Mutating a nanobody against an NC10 lipoprotein

Our target is the ABC-type transport auxiliary lipoprotein component domain-containing protein from unclassified candidate division NC10.

Target sequence: MLALGCGFLLAGCGYHPGGVGNLPRELQRLHLAALTNDTFRPGLQGLVGAAILRRLQQDGRVRLAPPEAADAVLGGSLTAYQNDPIAFERADIGRRFRVRVTLALRLAERGGDKVLLKEEIVGEAFYTAGAGVVATRAAEEDATARAAQDLAARIVARLMDGL

Starting nanobody, numbered sequentially rather than by an antibody scheme: EVQLVESGGGLVQPGGSLRLSCAASGFHYAFQLAGWFRQAPGQEREFVALIDDMFTMNDYSDSARGRFTISRDNAKNTVYLQMNSLKPEDTGVYFCAAETRPIGSMWQFKDYWGQGTQVTVSS

Here is the predicted structure of the unmutated complex.
């Protein structure tokens, strides 16, 4: 009789359906640490950090906290910025590019003793080269911002799908 | 395995319209980049239109711009090409192509192609 009651309660231990209210204790108060930038793209850490913060605020399920009040710290290092021509093996599409931004994401309990999540996540966006150098640089800059937004969306989705 | 299947081709008079569909199966994710290409008799395969999964880039060849519209339904993993004001020069085999990360690959992308659907514009 008593064993059946324990099995029913195990569904709530650390499992949370996507998009439904219960967060693990470790995500109830979260600090977003400054990201490090191991790429050659200046300012990428600020762009991505701001995108993650904005996405967490829009999602609204996580309470953001300073480090001393947080249950967990979200951080990591940007390990790649790639701006490559799009290549299809059977046709040339010239002047079209993919931006990829890679974050080595790390989520750890306060104090760093327990790593809750450690993985690489990639955000990407596409652009077409403009008529000249200035227009092309503007298109790449816009695509980099969109790639940071895509990366942030994927990070927040990963957090909300459970650890 | 990944499969792309085009449909909606046929014979149409100049000035007419066709809507092509490209249904994708065998992906775990919606493909991040998809497009339409065509090959006329005696010519190389050429770009027609391109769309991303975030709806932030819709791009066209010069010959398609203003007449053709690419769209997609991410829930159905399907890409469409609405072709209006068709001309005899639009005649050819239309191919769907998509780029995504295959299952088990790290960050490499691979492009996949359909078998093509014939579009013929003649009076």
């Amino acid at each position: 009789m008593l064993a059946l009651g324990c099995g029913f309660l195990l569904a709530g231990c650390g499992y949370h359906p996507g998009g439904v209210g219960n967060l693990p204790r470790e995500l109830q108060r979260l600090h977003l640490a400054a990201l490090t930038n191991d790429t050659f793209r200046p300012g990428l850490q600020g762009l991505v950090g701001a995108a993650i913060l904005r996405r967490l605020q829009q999602d609204g399920r996580v309470r953001l906290a300073p480090p001393e009040a947080a249950d967990a710290v979200l951080g990591g290092s940007l390990t790649a910025y790639q701006n490559d021509p799009i290549a299809f093996e059977r046709a040339d599409i010239g002047r079209r590019f993919r931006v990829r931004v890679t974050l080595a994401l790390r989520l750890a309990e306060r104090g760093g003793d327990k790593v809750l999540l450690k993985e690489e996540i990639v955000g990407e966006a596409f652009y077409t080269a403009g008529a000249g150098v200035v227009a092309t640089r503007a298109a790449e800059e816009d695509a980099t911002a969109r790639a940071a937004q895509d990366l942030a969306a994927r990070i927040v989705a990963r957090l909300m799908d459970g650890l | 395995e990944v499969q792309l299947v085009e449909s909606g081709g046929g014979l149409v008079q100049p000035g007419g319209s066709l809507r092509l569909s490209c249904a994708a199966s065998g992906f775990h994710y919606a493909f991040q980049l998809a497009g339409w290409f065509r090959q006329a008799p005696g010519q190389e395969r050429e770009f027609v239109a391109l769309i991303d999964d975030m709806f932030t880039m819709n791009d066209y060849s010069d010959s398609a711009r203003g007449r053709f519209t690419i769209s997609r339904d991410n829930a159905k993993n399907t890409v469409y090409l609405q072709m209006n004001s068709l001309k005899p020069e639009d005649t050819g085999v239309y191919f769907c192509a998509a780029e995504t990360r295959p299952i088990g690959s790290m960050w490499q992308f691979k492009d996949y192609w359909g078998q093509g659907t014939q579009v013929t514009v003649s009076s």

All structures and binding outcomes here are computed, and none has been tested experimentally.

We begin with L50→D in the binder's CDR2, where leucine rests against target F88. Where does this variant stand relative to the starting design? Far behind in predicted binding. No reliable binding pose emerges, probably because a charged carboxylate is a poor partner for an aromatic face. We keep leucine.

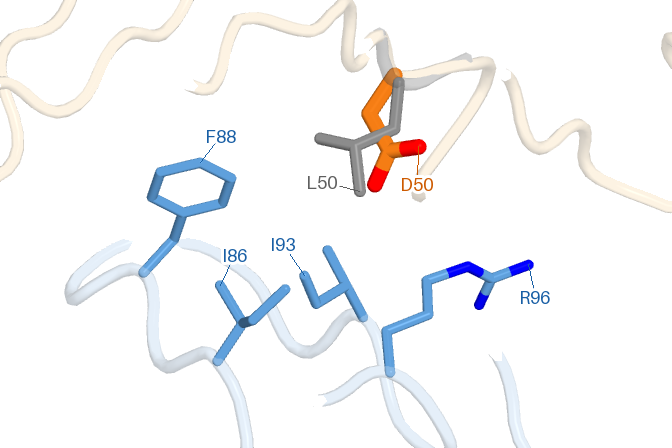
L50→D overlaid on the earlier pose, with the old side chain gray, the new one orange, and target I86, F88, I93 and R96 blue. These views use one predicted model apiece and draw its polar contacts as dashes; the text follows the consensus of the predictions, so the two can differ.

Binder D53, also in CDR2, only grazes target R154. Does D53→W make a weaker binder? Yes, much weaker, by prediction. The model cannot place the nanobody with confidence. Perhaps the indole lacks room, or the negative charge matters even at a distance.

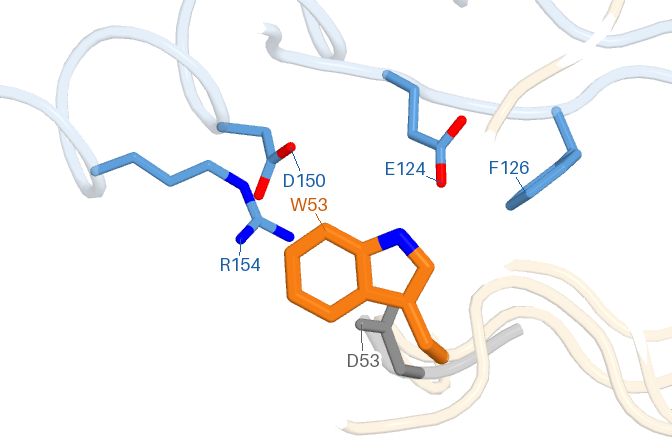
D53→W overlaid on the earlier pose, near target E124, F126, D150 and R154.

In CDR3, W107 lies against target I121 and V122 and has a backbone hydrogen bond to target R100. Is W107→G favorable for binding? Yes, the prediction favors it. Glycine makes no lasting contact, but binder Q32 now meets target F126 and binder S105 gains a backbone hydrogen bond to target E120, while binder F109 leaves target E124. A more flexible loop may settle better. This becomes the best design so far, and we carry G107 forward.

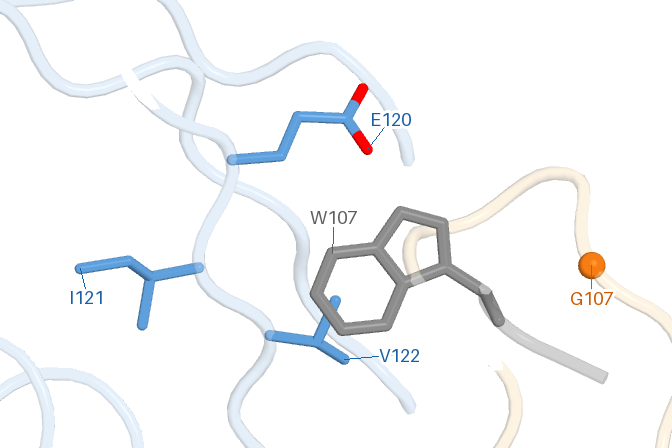
W107→G beside target E120, I121 and V122.

Back in CDR2, D59 forms a salt bridge with target R96 and a hydrogen bond to target T128. Where does D59→Q stand against the best design so far? Its computed binding falls far behind, with no dependable pose. Glutamine can still form hydrogen bonds, so the missing charge or the extra length is the likely trouble.

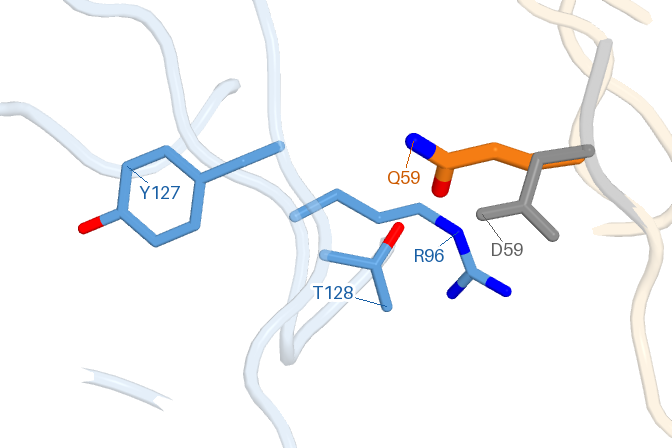
D59→Q overlaid on the earlier pose, near target R96, Y127 and T128.

The next round tries F109→E in CDR3, where the ring leans on target R98 and R100. Does an acid beside these arginines weaken binding? Yes, the predicted loss is large. Glutamate forms salt bridges with them but sits close to target E124, and the binder loses Q32's packing and S105's backbone bond. Charge pairing apparently cannot repay the loss of the ring, and repulsion may add to the cost.

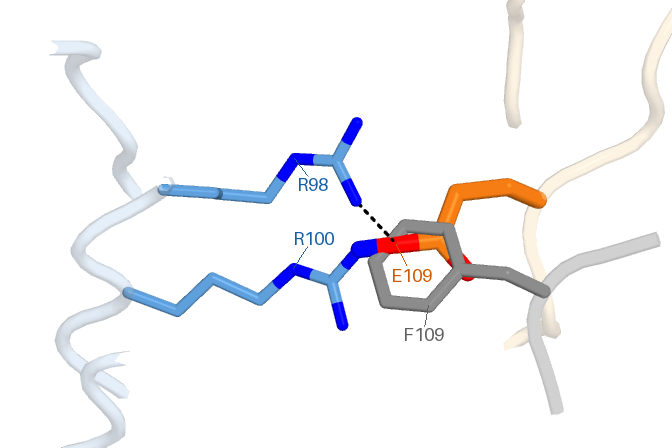
F109→E with target R98 and R100.

CDR2's D52 sits against target F126. Would you call D52→R favorable? The prediction is strongly unfavorable, and the pose becomes uncertain. A long, positive side chain may crowd this spot or repel nearby target R154.

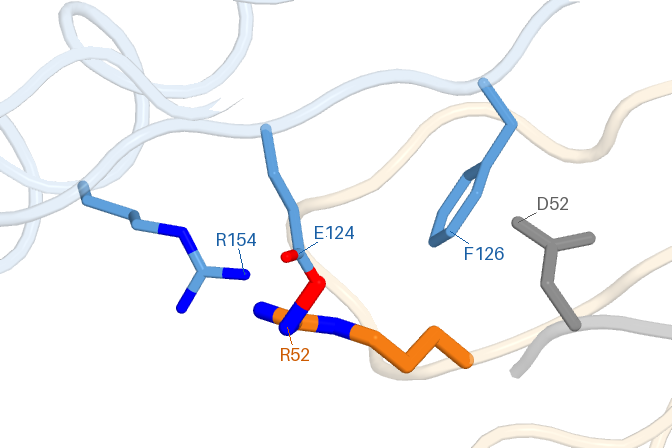
D52→R with target E124, F126 and R154.

In CDR1, L33 nestles among target I86, F88 and F126. Where does L33→I place the design? Far behind the best so far in modeled binding. Isoleucine touches the same residues, so the contacts do not explain the drop.

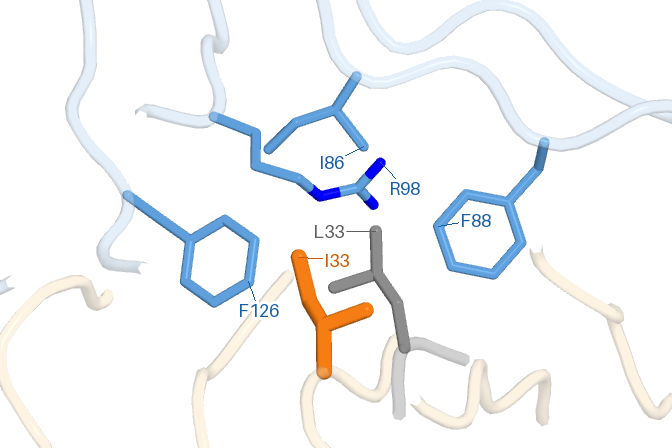
L33→I with target I86, F88, R98 and F126.

Return to binder L50, the CDR2 leucine against target F88. Is the L50→Y variant a weaker binder? It is expected to be much weaker, and no convincing complex forms in the model. With both aspartate and tyrosine faring badly, the site seems to need a nonpolar side chain of moderate size.

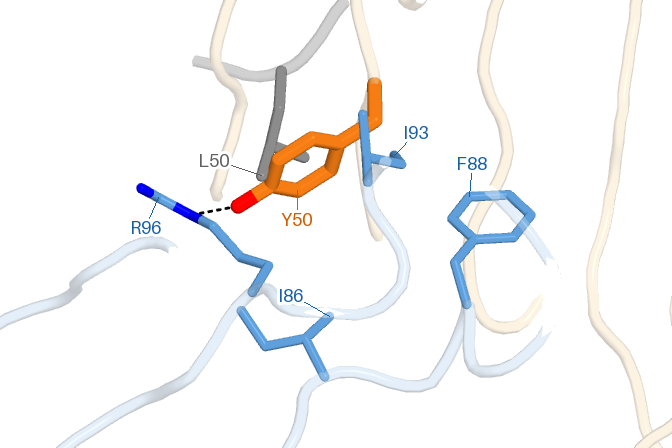
L50→Y with target I86, F88, I93 and R96.

Now take L33→W, replacing the CDR1 leucine that meets target I86, F88 and F126. Is this a favorable mutation? No, it is computed to be very unfavorable, leaving the binder's placement unclear. Taken with isoleucine, this suggests that leucine's shape matters beyond its hydrophobicity.

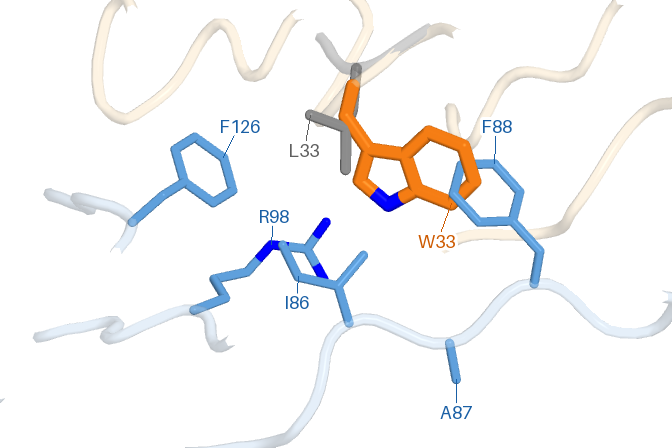
L33→W overlaid on the earlier pose, near target I86, A87, F88, R98 and F126.

Its CDR1 neighbor Q32 hydrogen-bonds to target E124 and touches target F126. Where does Q32→N stand? About level with the best design so far in predicted binding. The shorter amide keeps the hydrogen bond and gives up the ring contact, which therefore seems to contribute little. We stay with glutamine.

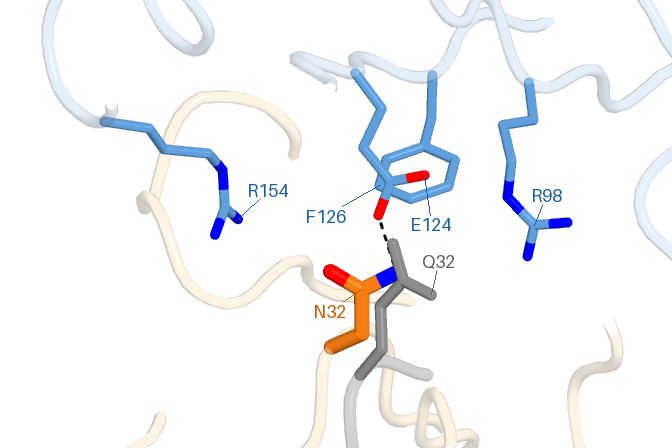
Q32→N with target R98, E124, F126 and R154.

At the base of CDR3, A97 touches target F88. Does A97→I weaken binding? Yes, greatly, according to the model, which finds no trustworthy pose. The space beside that ring may admit little more than a methyl group.

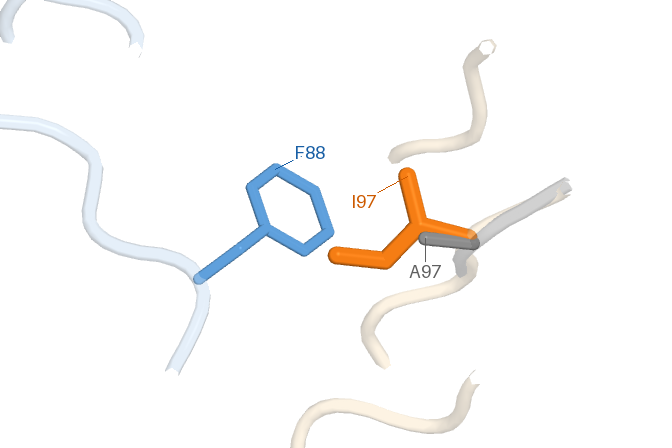
A97→I overlaid on the earlier pose, beside target F88.

CDR3's D111 contacts target F88 and E89, hydrogen-bonding to the backbone of E89 despite their like charges. Is D111→T favorable? No, predicted binding declines. Threonine keeps only the F88 contact, and binder R45 loses target A91, although binder R101 gains contacts with target V122, D150 and R154. The backbone bond may be worth more than relief from repulsion.

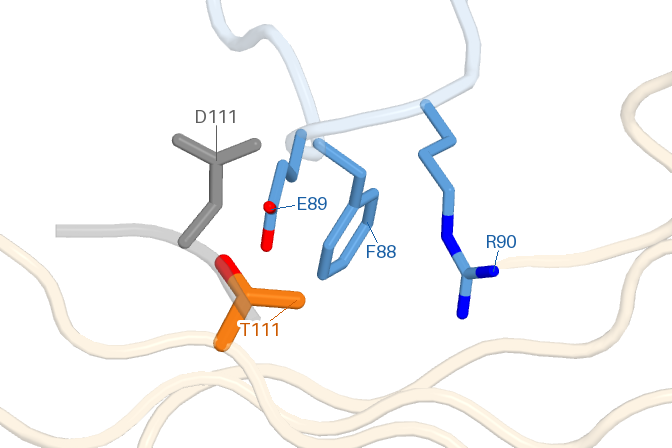
D111→T with target F88, E89 and R90.

In the same loop, E99 lies along target F88 and forms a salt bridge with target R98. Where does E99→V leave us? Far behind in computed binding, without a reliable pose. Valine offers nonpolar surface, but it lacks the reach and charge that presumably let glutamate serve both neighbors.

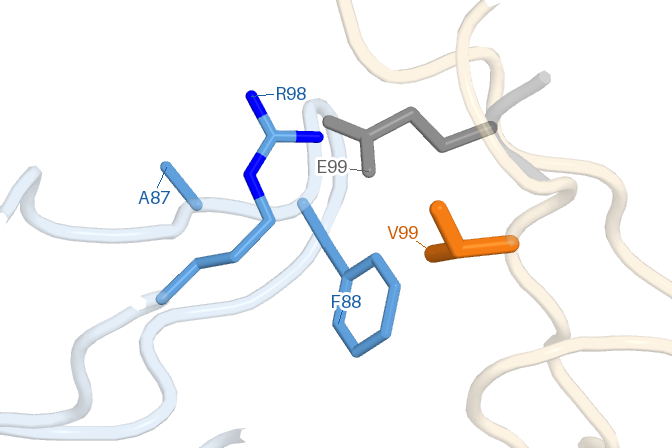
E99→V with target A87, F88 and R98.

This round tries D111→K, reversing the charge of the CDR3 aspartate that touches target F88 and bonds to the backbone of target E89. Is the binder weaker? Yes, far weaker in the prediction, and its position is uncertain. Lysine could attract the target's glutamate, but it cannot accept a backbone hydrogen bond. As with threonine, that bond looks like the important loss.

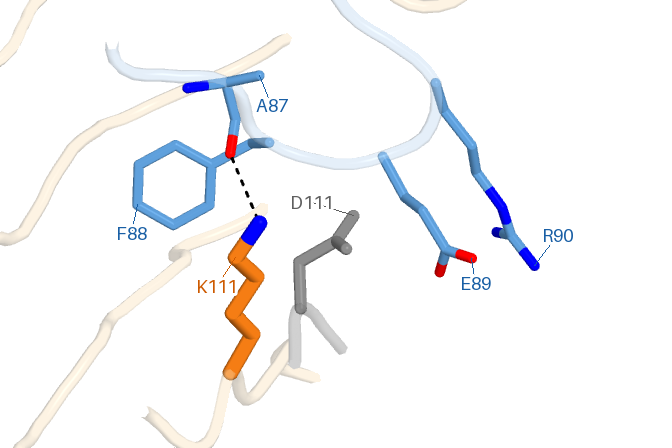
D111→K with target A87, F88, E89 and R90.

Consider F109→D, at the CDR3 ring that lies against target R98 and R100. Is the shorter acid favorable? No, it is predicted to bind less well, though the setback is smaller than with glutamate. Salt bridges to the arginines again appear, while binder Q32 loses target E124 and F126, and binder S105 loses its backbone bond to target E120. Both acids suggest that the ring helps hold the surrounding interface in place.

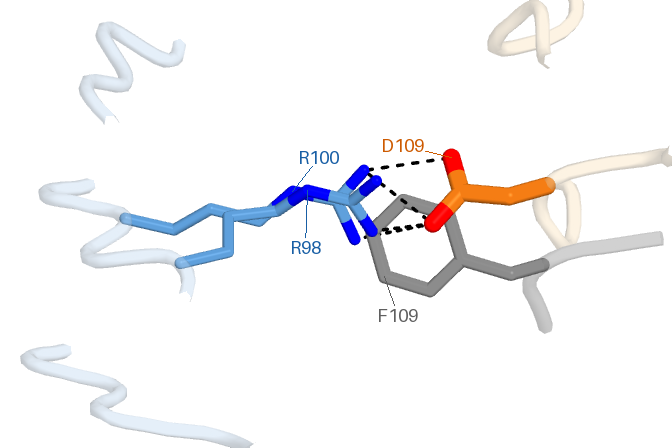
F109→D with target R98 and R100.

In CDR2, M57 rests on target F126. Where does M57→Y stand against the best design so far? Far ahead in predicted binding. Tyrosine covers target F126 and Y127 and hydrogen-bonds to target T128, which binder D59 now also presses against. Binder R101 gains a hydrogen bond to the backbone of target V122 and a salt bridge with target D150. A ring with a polar tip plausibly suits this strand of aromatic and hydroxyl-bearing residues. We carry Y57 forward alongside G107.

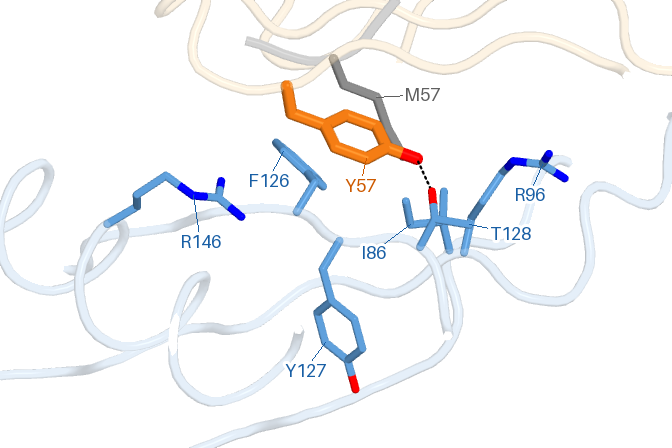
M57→Y with target I86, R96, F126, Y127, T128 and R146.

In this design, CDR2's D59 pairs with target R96 and both touches and hydrogen-bonds to target T128. Does D59→W make a weaker binder? Yes, a much weaker one is predicted, with no credible pose. Like glutamine, tryptophan is larger and uncharged, so this position appears to need a compact acid.

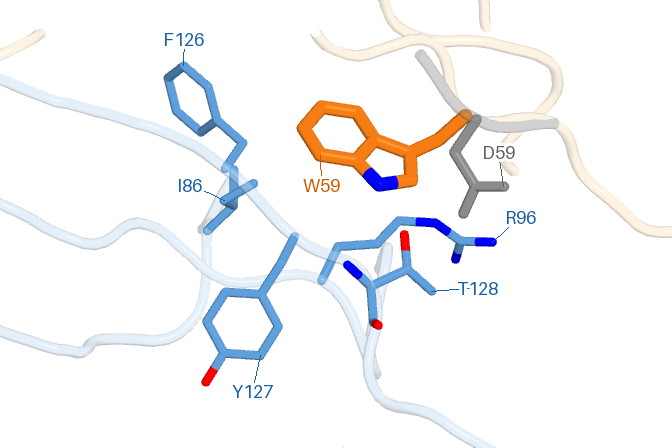
D59→W overlaid on the earlier pose, near target I86, R96, F126, Y127 and T128.

The best design overall carries W107→G and M57→Y. Its interface is modeled with confidence, and it is predicted to bind far better than the starting nanobody.

Final sequence: EVQLVESGGGLVQPGGSLRLSCAASGFHYAFQLAGWFRQAPGQEREFVALIDDMFTYNDYSDSARGRFTISRDNAKNTVYLQMNSLKPEDTGVYFCAAETRPIGSMGQFKDYWGQGTQVTVSS

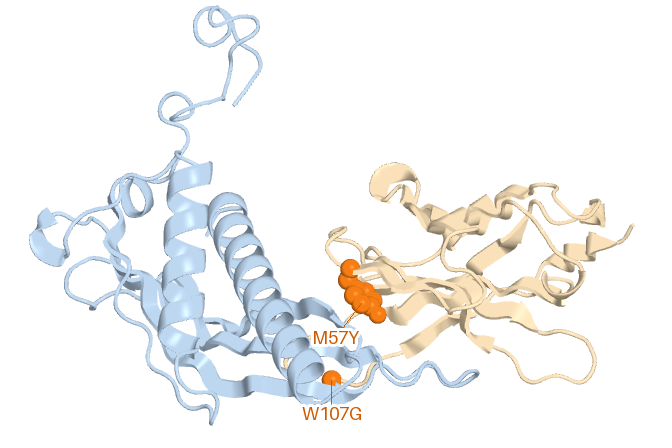
The final complex, with the target pale blue, the binder pale orange, and the W107→G and M57→Y positions as orange spheres.

So what does this target want from a binder? The predictions favor a close fit around target F88, supplied by binder L33, L50 and A97, with the untested framework residues F37 and W113 also in contact. They favor tyrosine at binder position 57 against target F126 through T128, and glycine over tryptophan at binder position 107.

They also favor well-placed acids on the binder: D59 for target R96 and T128, E99 for target R98, and D111 for the backbone of target E89, with binder D52 and D53 left alone. Binder position 109 does better with phenylalanine than with either acid, while position 32 accepts either amide. The predictions argue against enlarging or reshaping the nonpolar side chains around target F88, and against trading an existing ring contact or backbone hydrogen bond for a charge merely because an opposite charge lies nearby.